# Designing an antibody Fv against a Brevibacillus laterosporus DUF1127 protein

The target is a DUF1127 domain-containing protein from Brevibacillus laterosporus.

Target sequence: MTEQESLITWLYRRIQQSPDLGTIRFYYLYFKDMWLKEFGTLTNIPEEVYDQIGMKRESLKELID

Starting Fv, with VH and VL each numbered sequentially: VH: QVQLVQSGAEVKKPGSSVKVSCKASGGTSNYPDISWVRQAPGQGLEWMGWIQTFFERINYAQKFQGRVIITADESSNTAYMELNSLKSEDTAVYYCAKISYAASSGGGYLSTRFLSIWGQGTMVTVSS VL: DIVLTQTPLSLPVSLGDQASISCRSSQSLLHSNGNNYLHWYLQKPGQSPKLLIYKASTRASGVPDRFSGSGSGTDFTLKISRVEAEDLGVYFCSQTSYNERVTFGAGTKLELK

Folding the sequences together gives this model.
Amino acid sequence: MTEQESLITWLYRRIQQSPDLGTIRFYYLYFKDMWLKEFGTLTNIPEEVYDQIGMKRESLKELID
Amino acid sequence: QVQLVQSGAEVKKPGSSVKVSCKASGGTSNYPDISWVRQAPGQGLEWMGWIQTFFERINYAQKFQGRVIITADESSNTAYMELNSLKSEDTAVYYCAKISYAASSGGGYLSTRFLSIWGQGTMVTVSS
Amino acid sequence: DIVLTQTPLSLPVSLGDQASISCRSSQSLLHSNGNNYLHWYLQKPGQSPKLLIYKASTRASGVPDRFSGSGSGTDFTLKISRVEAEDLGVYFCSQTSYNERVTFGAGTKLELK
Repeated sequence: MTEQESLITWLYRRIQQSPDLGTIRFYYLYFKDMWLKEFGTLTNIPEEVYDQIGMKRESLKELID
Repeated sequence: QVQLVQSGAEVKKPGSSVKVSCKASGGTSNYPDISWVRQAPGQGLEWMGWIQTFFERINYAQKFQGRVIITADESSNTAYMELNSLKSEDTAVYYCAKISYAASSGGGYLSTRFLSIWGQGTMVTVSS
Repeated sequence: DIVLTQTPLSLPVSLGDQASISCRSSQSLLHSNGNNYLHWYLQKPGQSPKLLIYKASTRASGVPDRFSGSGSGTDFTLKISRVEAEDLGVYFCSQTSYNERVTFGAGTKLELK
């Protein structure tokens, strides 16, 4: 498992357990900062990361409203 | 449920700019991610770009890169699309649409993005 | 960009007919996960587009079961088993799988004979 895959796996675990948008945003921002520090750019974050977070946001009732 | 309400029709001269607003209505506490699509009279749909406000990410269609500016103001639940250097061929109805994300039934890693809820459209006419 | 080619561009029907609309993609829309990132929208006269079907075959909420989508990869079909007056308008296919950009087919106008 690469260092990128490990950080993504950590993020997915945190997102899955998140009860609200604020918690999701907190973990995303932390992930973003760590990714930039470790890999030097944000442009190589796989699009699937954004889709997975988007799906979790959709599953929360406040996102649907 | 979310509704998207756009600003009113505009008439513009060539060379000027237009800024169309798209306000999320329906009492939501979170502004949705928004895509912009236009439709010239009697023509098909043309994607212009989108903003994923939650991630602070913006993507523009190549055709509009450099002429379009898409922004959002979370405090007012409003997204904006500004098109600069207008030409007569920019005469169109401009739509905003909510981006939705769908998972596959068999796994949580699978998704697609699609335009689930559309605003009423804003007619922009460019004429001298 | 991925080009979506719809046929026919105009489809005259009588109420009660079955209608079939084709969308062909210049590149495969089948993701390694087995999903096709092809969607269908209906724009009724004077209205905004509305989502009908996403992921090639999943009906959006409130869409009658007379609408069905099928196909995979590059070839997709939208069928209406019994056309009703409320089904008239322009049908667009759309894709979202290529570089996260959106493209649309040119549209198919479903209209009365």

All structures and binding outcomes here are model predictions, so experiments might show something different.

1. VH Asn30 grazes target Leu21 and Arg57, while VH Tyr101 rests on target Gly54, Met55 and Glu58. Does VH p.Asn30Ser/p.Tyr101Trp weaken or strengthen the association? It is predicted to do neither, so the starting design remains the incumbent, the best so far. Ser30 makes no lasting contact. Trp101 hydrogen-bonds to target Asp51 and keeps Gly54 but leaves Met55 and Glu58, so gains and losses may cancel.

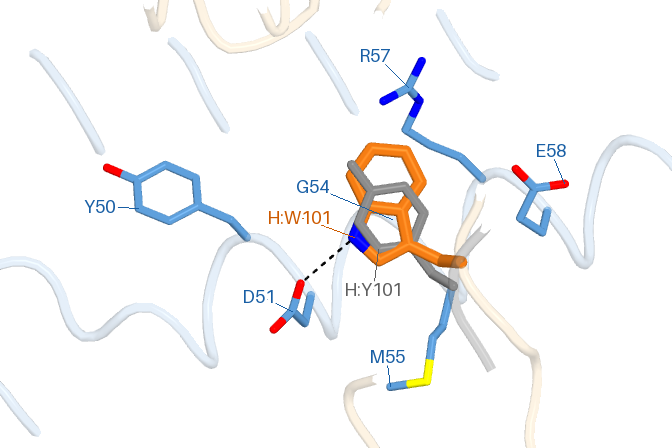
VH p.Tyr101Trp near target Asp51, Gly54, Met55 and Glu58, with the old side chain gray, the new one orange and target residues blue. Each close-up shows one of several predicted models, with close polar atoms joined by dashes; the discussion ignores those that don't recur across predictions.

2. VH Phe54 lies against target Ile24, Arg25, Ile53 and Arg57, and VH Tyr101 against target Gly54, Met55 and Glu58. What is the expected outcome of VH p.Phe54Leu/p.Tyr101Ile? Binding is likely comparable, and the incumbent stays. Leu54 contacts target Leu21 and Arg25, with a backbone hydrogen bond to the latter, while Ile101 keeps only target Gly54. VH Tyr31 also reaches target Leu21, which may help offset the loss of both rings.

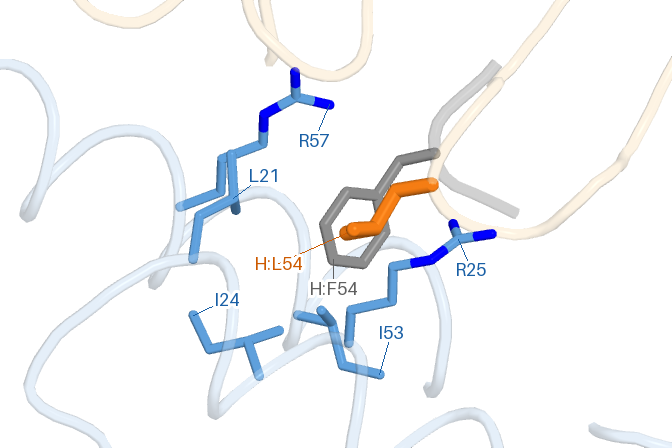
VH p.Phe54Leu among target Leu21, Ile24, Arg25, Ile53 and Arg57.

3. VH p.Phe54Asp puts an acid where the ring touches target Ile24, Arg25, Ile53 and Arg57. Is its effect on affinity positive, negative or null? Strongly negative in the prediction, and the mutant is dropped. It cannot be placed reliably on the target, so its contacts are unknown. The two arginines might seem to invite a negative charge, but the site probably needs nonpolar cover for its isoleucines, and burying aspartate is costly.

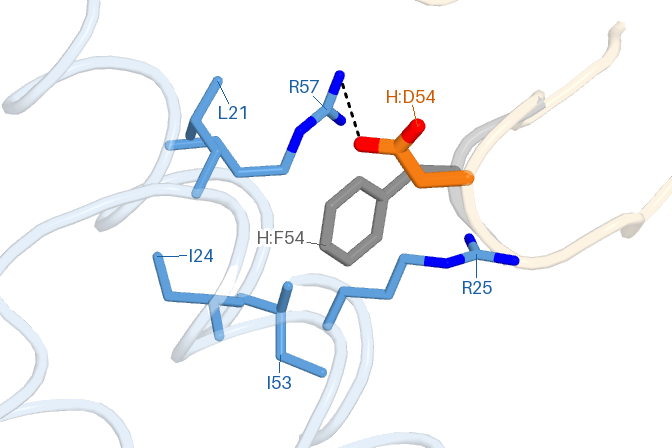
VH p.Phe54Asp with target Ile24, Arg25, Ile53 and Arg57.

4. VH p.Phe54Ile/p.Leu110Ile replaces that same ring, along with a leucine that brushes target Gln52 and Met55. If the incumbent acquires both, which way does binding move? Downward, the model suggests, so neither is kept. Ile54 touches target Leu21, Ile24 and Arg25 but not Ile53 or Arg57, and Ile110 stays peripheral. VH Glu56 loses its salt bridge to target Lys32. Isoleucine branches closer to the backbone than leucine and may fit VH position 54 less well, though either mutation could be responsible.

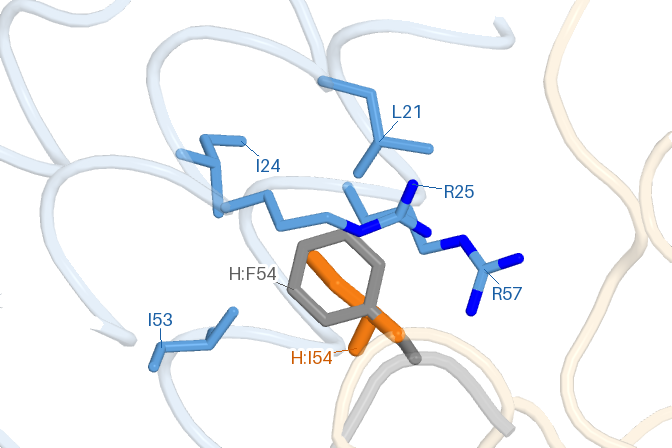
VH p.Phe54Ile beside target Leu21, Ile24, Arg25 and Ile53.

5. VH Phe55 sits against target Tyr28, Tyr50 and Ile53. Is VH p.Phe55Val one to keep or toss? Keep: predicted binding improves, and this mutant becomes the incumbent. Valine touches the same residues, while VH Tyr101 gains contact with target Asp51 and VH Tyr109 with target Tyr12. A compact hydrophobic side chain seems sufficient for this patch and may let the other loops settle more closely.

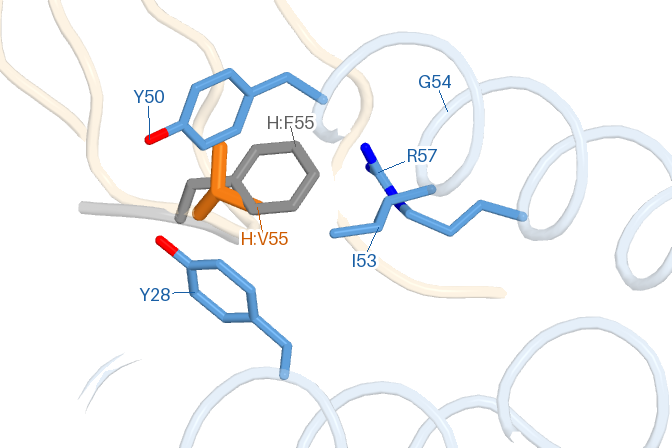
VH p.Phe55Val beside target Tyr28, Tyr50 and Ile53.

6. VH Pro32 only skims target Arg57, whereas VH Arg57 forms a salt bridge with target Glu47 and leans on target Tyr50. Does VH p.Pro32Leu/p.Arg57Lys weaken or strengthen the association? It weakens it greatly in the model and is discarded. Lys57 preserves both interactions, and Leu32 has no stable contact. Nearby, however, VH Asn30 leaves target Leu21 and VH Tyr31 loses its backbone hydrogen bond to target Arg57. The rigid proline may hold CDR-H1 in shape, but the two mutations are not tested separately.

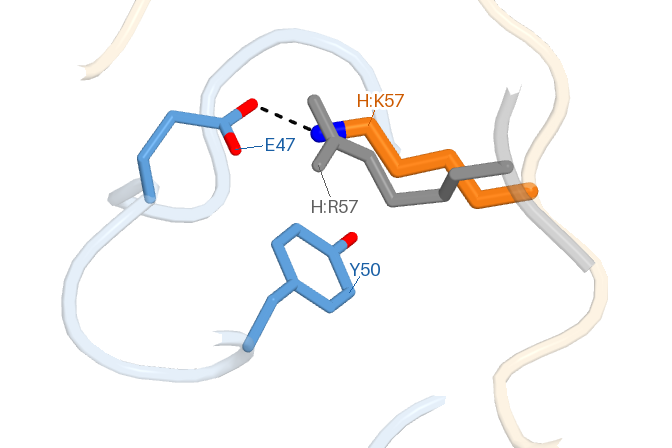
VH p.Arg57Lys with target Glu47 and Tyr50.

7. VH Ala102 lightly touches target Met55, and VH Arg113 forms salt bridges with target Glu47 and Asp51. What outcome should we expect from VH p.Ala102Asp/p.Arg113Tyr? Binding is predicted to be severely impaired, so the incumbent stands. Tyr113 offers only a hydrogen bond to target Glu47, and Asp102 remains marginal. Removing a positive charge and adding a negative one probably suits this acidic stretch of helix poorly.

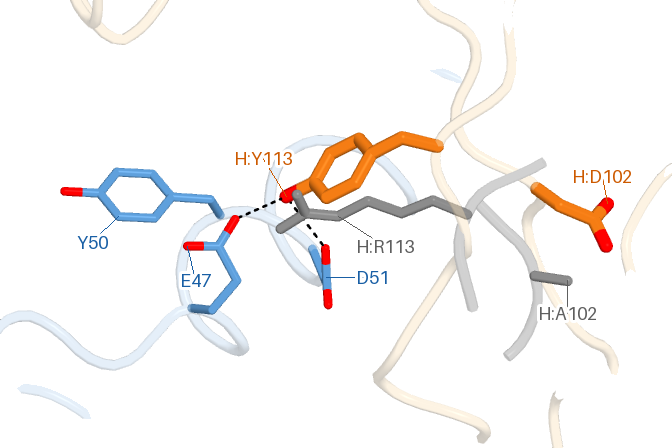
VH p.Ala102Asp/p.Arg113Tyr with target Glu47, Tyr50 and Asp51.

8. VH Ser111 hydrogen-bonds to target Asp51 and nestles against it and target Met55. Is the effect of VH p.Ser111Ala on affinity positive, negative or null? About null, as computed, and serine stays. Alanine touches the same residues and makes a backbone hydrogen bond to target Asp51, which suggests that the hydroxyl is dispensable.

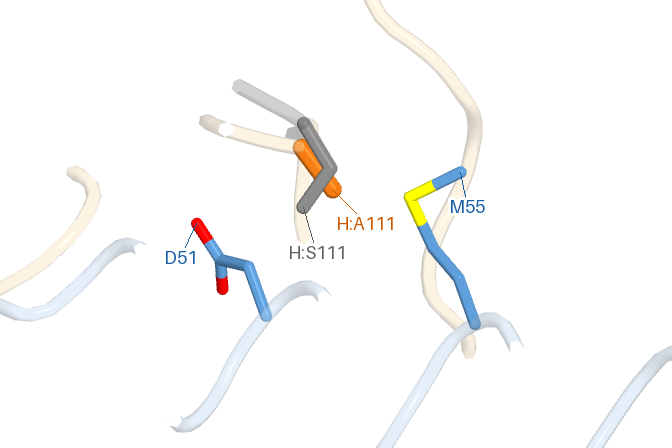
VH p.Ser111Ala next to target Asp51 and Met55.

9. Neither VL Leu30 nor VL Asn99 touches the target consistently. Suppose the incumbent acquires VL p.Leu30Asn/p.Asn99Asp: where does binding go? Upward, by prediction, and both mutations join VH Val55 in the new incumbent. The new residues make no steady contact either, so the contacts do not explain the gain, and neither mutation can be credited alone.

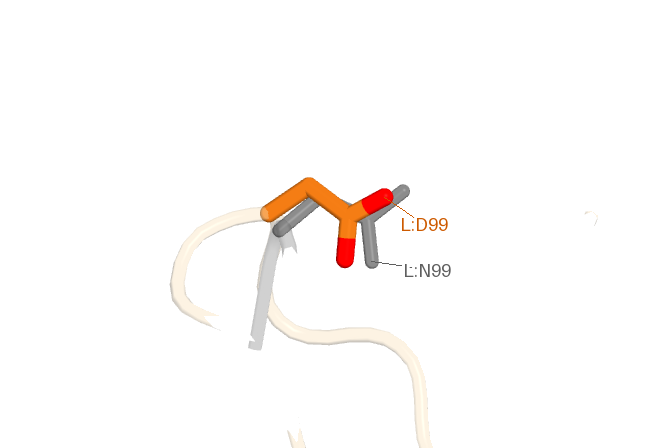
VL p.Asn99Asp, with no target residue close enough to be drawn.

10. VH Tyr101 now lies on target Asp51, Gly54 and Met55. Keep or toss VH p.Tyr101Trp on its own? Toss: modelled binding worsens. Tryptophan retains those partners, hydrogen-bonds to target Asp51 and adds packing and a backbone hydrogen bond with target Glu58. Yet VH Asn30 loses target Leu21, and the hydrogen bonds from VH Tyr31 to target Arg57 and VH Ser111 to target Asp51 disappear. The larger ring may unsettle CDR-H1 contacts that are less developed in the starting design, where tryptophan is tolerated alongside VH Ser30.

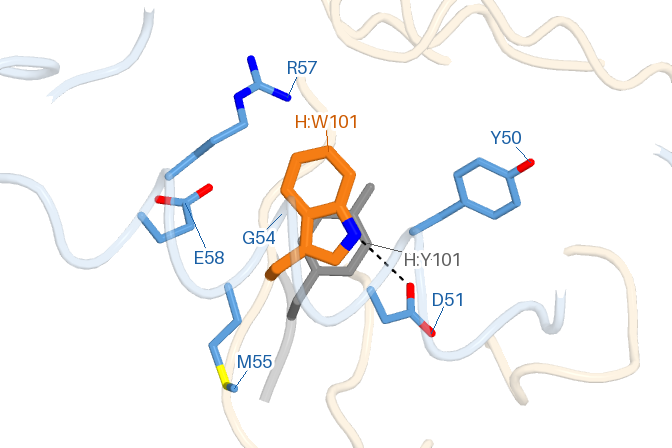
VH p.Tyr101Trp beside target Asp51, Gly54, Met55 and Glu58.

11. VH p.Tyr101Trp/p.Ser105Asp replaces the same tyrosine together with a serine that has no regular target partner. Does it weaken or strengthen the association? It is predicted to weaken it and is set aside. Trp101 makes the same contacts as in the previous mutant, and Asp105 finds no partner. VH Asn30 again loses target Leu21, and VH Tyr109 loses target Tyr12. The added acid apparently does not make up for the tryptophan.

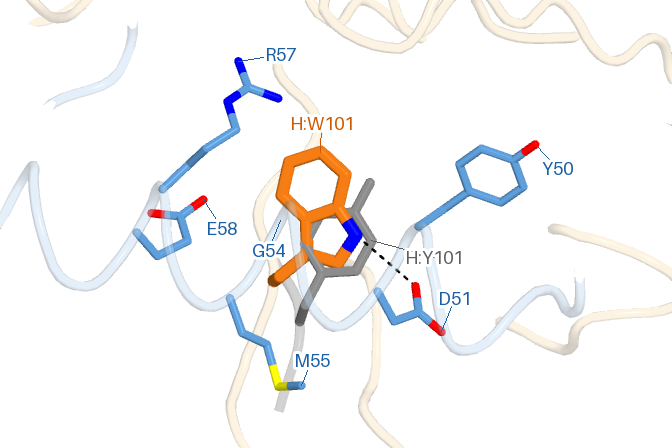
VH p.Tyr101Trp in this double mutant, with target Asp51, Gly54, Met55 and Glu58.

12. VH Leu110 now just grazes target Glu48, while VH Tyr101 covers target Asp51, Gly54 and Met55. What is the expected outcome of VH p.Tyr101Trp/p.Leu110Arg? Binding is likely impaired, and the incumbent holds. Arg110 contacts target Glu48 and forms a salt bridge with target Asp51, but Trp101 and VH Arg113 do not pack against that aspartate. VH Asn30 once more loses target Leu21. The new salt bridge may simply compete for an acid that is already engaged.

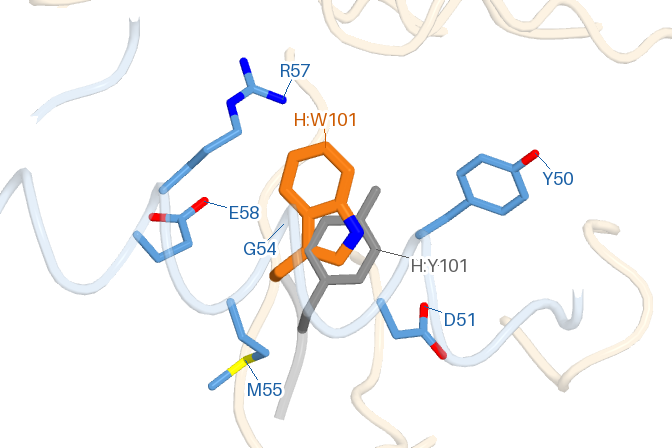
VH p.Tyr101Trp shown with target Tyr50, Asp51, Gly54, Met55 and Glu58.

13. VL Tyr98 has no persistent contact with the target. Is the effect of VL p.Tyr98Ser on affinity positive, negative or null? Essentially null in the model, so it is not carried forward. Serine brushes target Glu47 and Glu48, and VH Asn30 gains a hydrogen bond to target Arg57. This VL position seems too peripheral for the change in size to matter much.

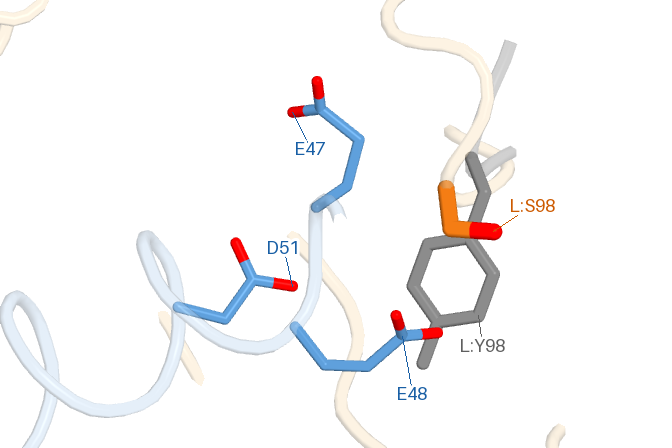
VL p.Tyr98Ser near target Glu47, Glu48 and Asp51.

14. VH Phe54 covers target Ile24, Arg25, Ile53 and Arg57, with a backbone hydrogen bond to Arg25, and VH Lys98 forms a salt bridge with target Glu58. Which way would VH p.Phe54Thr/p.Lys98Trp move binding? Downward, the model predicts, and the pair is rejected. Thr54 touches target Leu21 and Ile53 and hydrogen-bonds to target Arg57. Trp98 lies against target Glu58 and Lys61, with a hydrogen bond replacing the salt bridge. Reduced nonpolar cover, the lost charge pair or both could explain the decline.

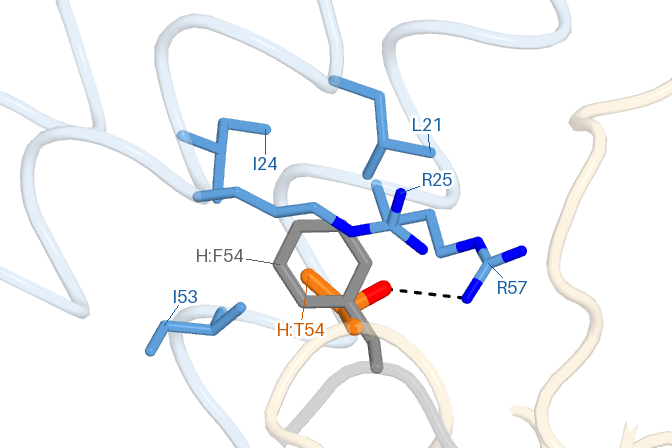
VH p.Phe54Thr among target Leu21, Ile24, Arg25, Ile53 and Arg57.

15. VH Arg113 pairs with target Glu47 and Asp51 and also packs against the latter. Keep or toss VH p.Arg113Phe? Toss: predicted binding worsens. Phenylalanine scarcely reaches target Asp51, and VH Glu74 loses its salt bridge to target Arg25. As a single mutation, this supports what the earlier tyrosine mutant suggests: an aromatic ring is a poor substitute for positive charge beside these acids.

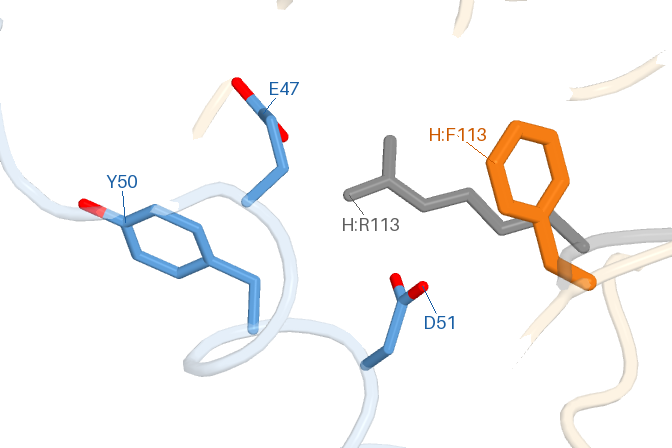
VH p.Arg113Phe with target Glu47, Tyr50 and Asp51.

16. VH Tyr109 rests on target Tyr12 and Gln52 and makes a backbone hydrogen bond to Gln52. Does VH p.Tyr109Lys weaken or strengthen the association? Neither, by prediction, and the incumbent is unchanged. Lysine keeps target Tyr12 and trades Gln52 for Glu48. Its long carbon chain may supply enough packing to stand in for the ring.

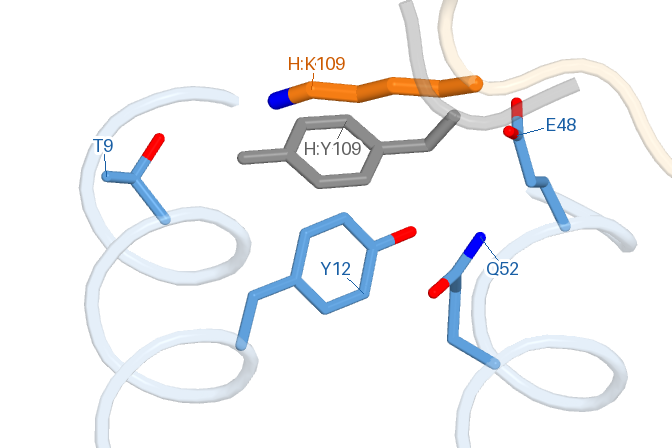
VH p.Tyr109Lys near target Thr9, Tyr12, Glu48 and Gln52.

17. VH Tyr101 and Ser111 both touch target Asp51 and Met55, with the tyrosine also covering target Gly54 and the serine hydrogen-bonding to Asp51. What should we expect of VH p.Tyr101Lys/p.Ser111Arg? Computed binding is greatly impaired, and the mutant is dropped. The binder shifts on the target, Lys101 has no stable contact, and Arg111 touches only target Met55. The salt bridge from VH Lys98 to target Glu58 also breaks. Despite the nearby acids, long charged side chains probably fit this close-packed patch badly, though their separate effects are unknown.

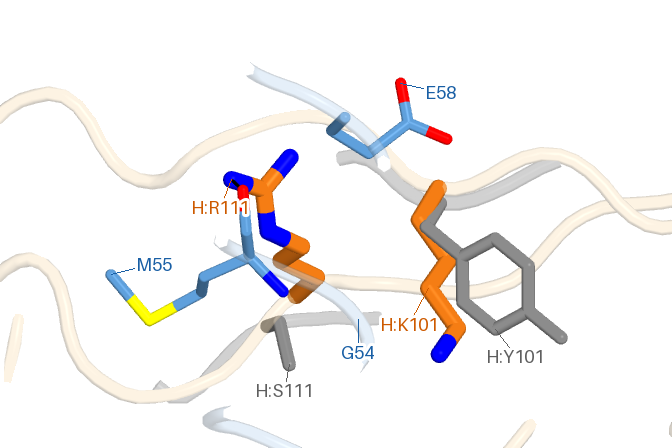
VH p.Tyr101Lys/p.Ser111Arg near target Gly54, Met55 and Glu58, with the old binder laid onto the new pose.

The best design overall is mutant 9, which carries VH p.Phe55Val and VL p.Leu30Asn/p.Asn99Asp. It is predicted to bind far better than the starting design, with moderate confidence in the modelled interface.

Final sequence: VH: QVQLVQSGAEVKKPGSSVKVSCKASGGTSNYPDISWVRQAPGQGLEWMGWIQTFVERINYAQKFQGRVIITADESSNTAYMELNSLKSEDTAVYYCAKISYAASSGGGYLSTRFLSIWGQGTMVTVSS VL: DIVLTQTPLSLPVSLGDQASISCRSSQSLNHSNGNNYLHWYLQKPGQSPKLLIYKASTRASGVPDRFSGSGSGTDFTLKISRVEAEDLGVYFCSQTSYDERVTFGAGTKLELK

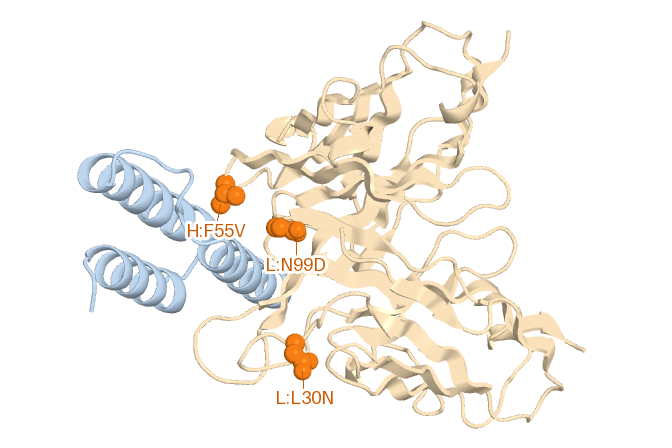
The whole final complex, with the target pale blue, the binder pale orange and side chains that differ from the start as orange spheres.

The predictions favor a binder that combines hydrophobic packing with matched charges. VH position 54 suits phenylalanine against target Ile24, Arg25, Ile53 and Arg57, with leucine tolerated in one pairing. VH position 55 prefers compact valine to phenylalanine against target Tyr28, Tyr50 and Ile53. Around target Asp51, Gly54 and Met55, the favored arrangement is tyrosine at VH 101 and a small residue, serine or alanine, at VH 111.

Among the charge pairs, VH Arg113 with target Glu47 and Asp51 has the clearest support. The final model also pairs VH Arg57 with target Glu47, VH Lys98 with target Glu58, VH Asp33 with target Arg57 and VH Glu74 with target Arg25. VL Asn30 and Asp99 are favored together for no visible reason, while VH 109 and VL 98 each tolerate the replacement tried.

The predictions argue against aspartate at VH 54, an aromatic ring at VH 113 and, in the final background, tryptophan at VH 101. On the evidence of double mutants only, they also discourage isoleucine or threonine at VH 54, long positive side chains at both VH 101 and 111, and VH p.Pro32Leu/p.Arg57Lys.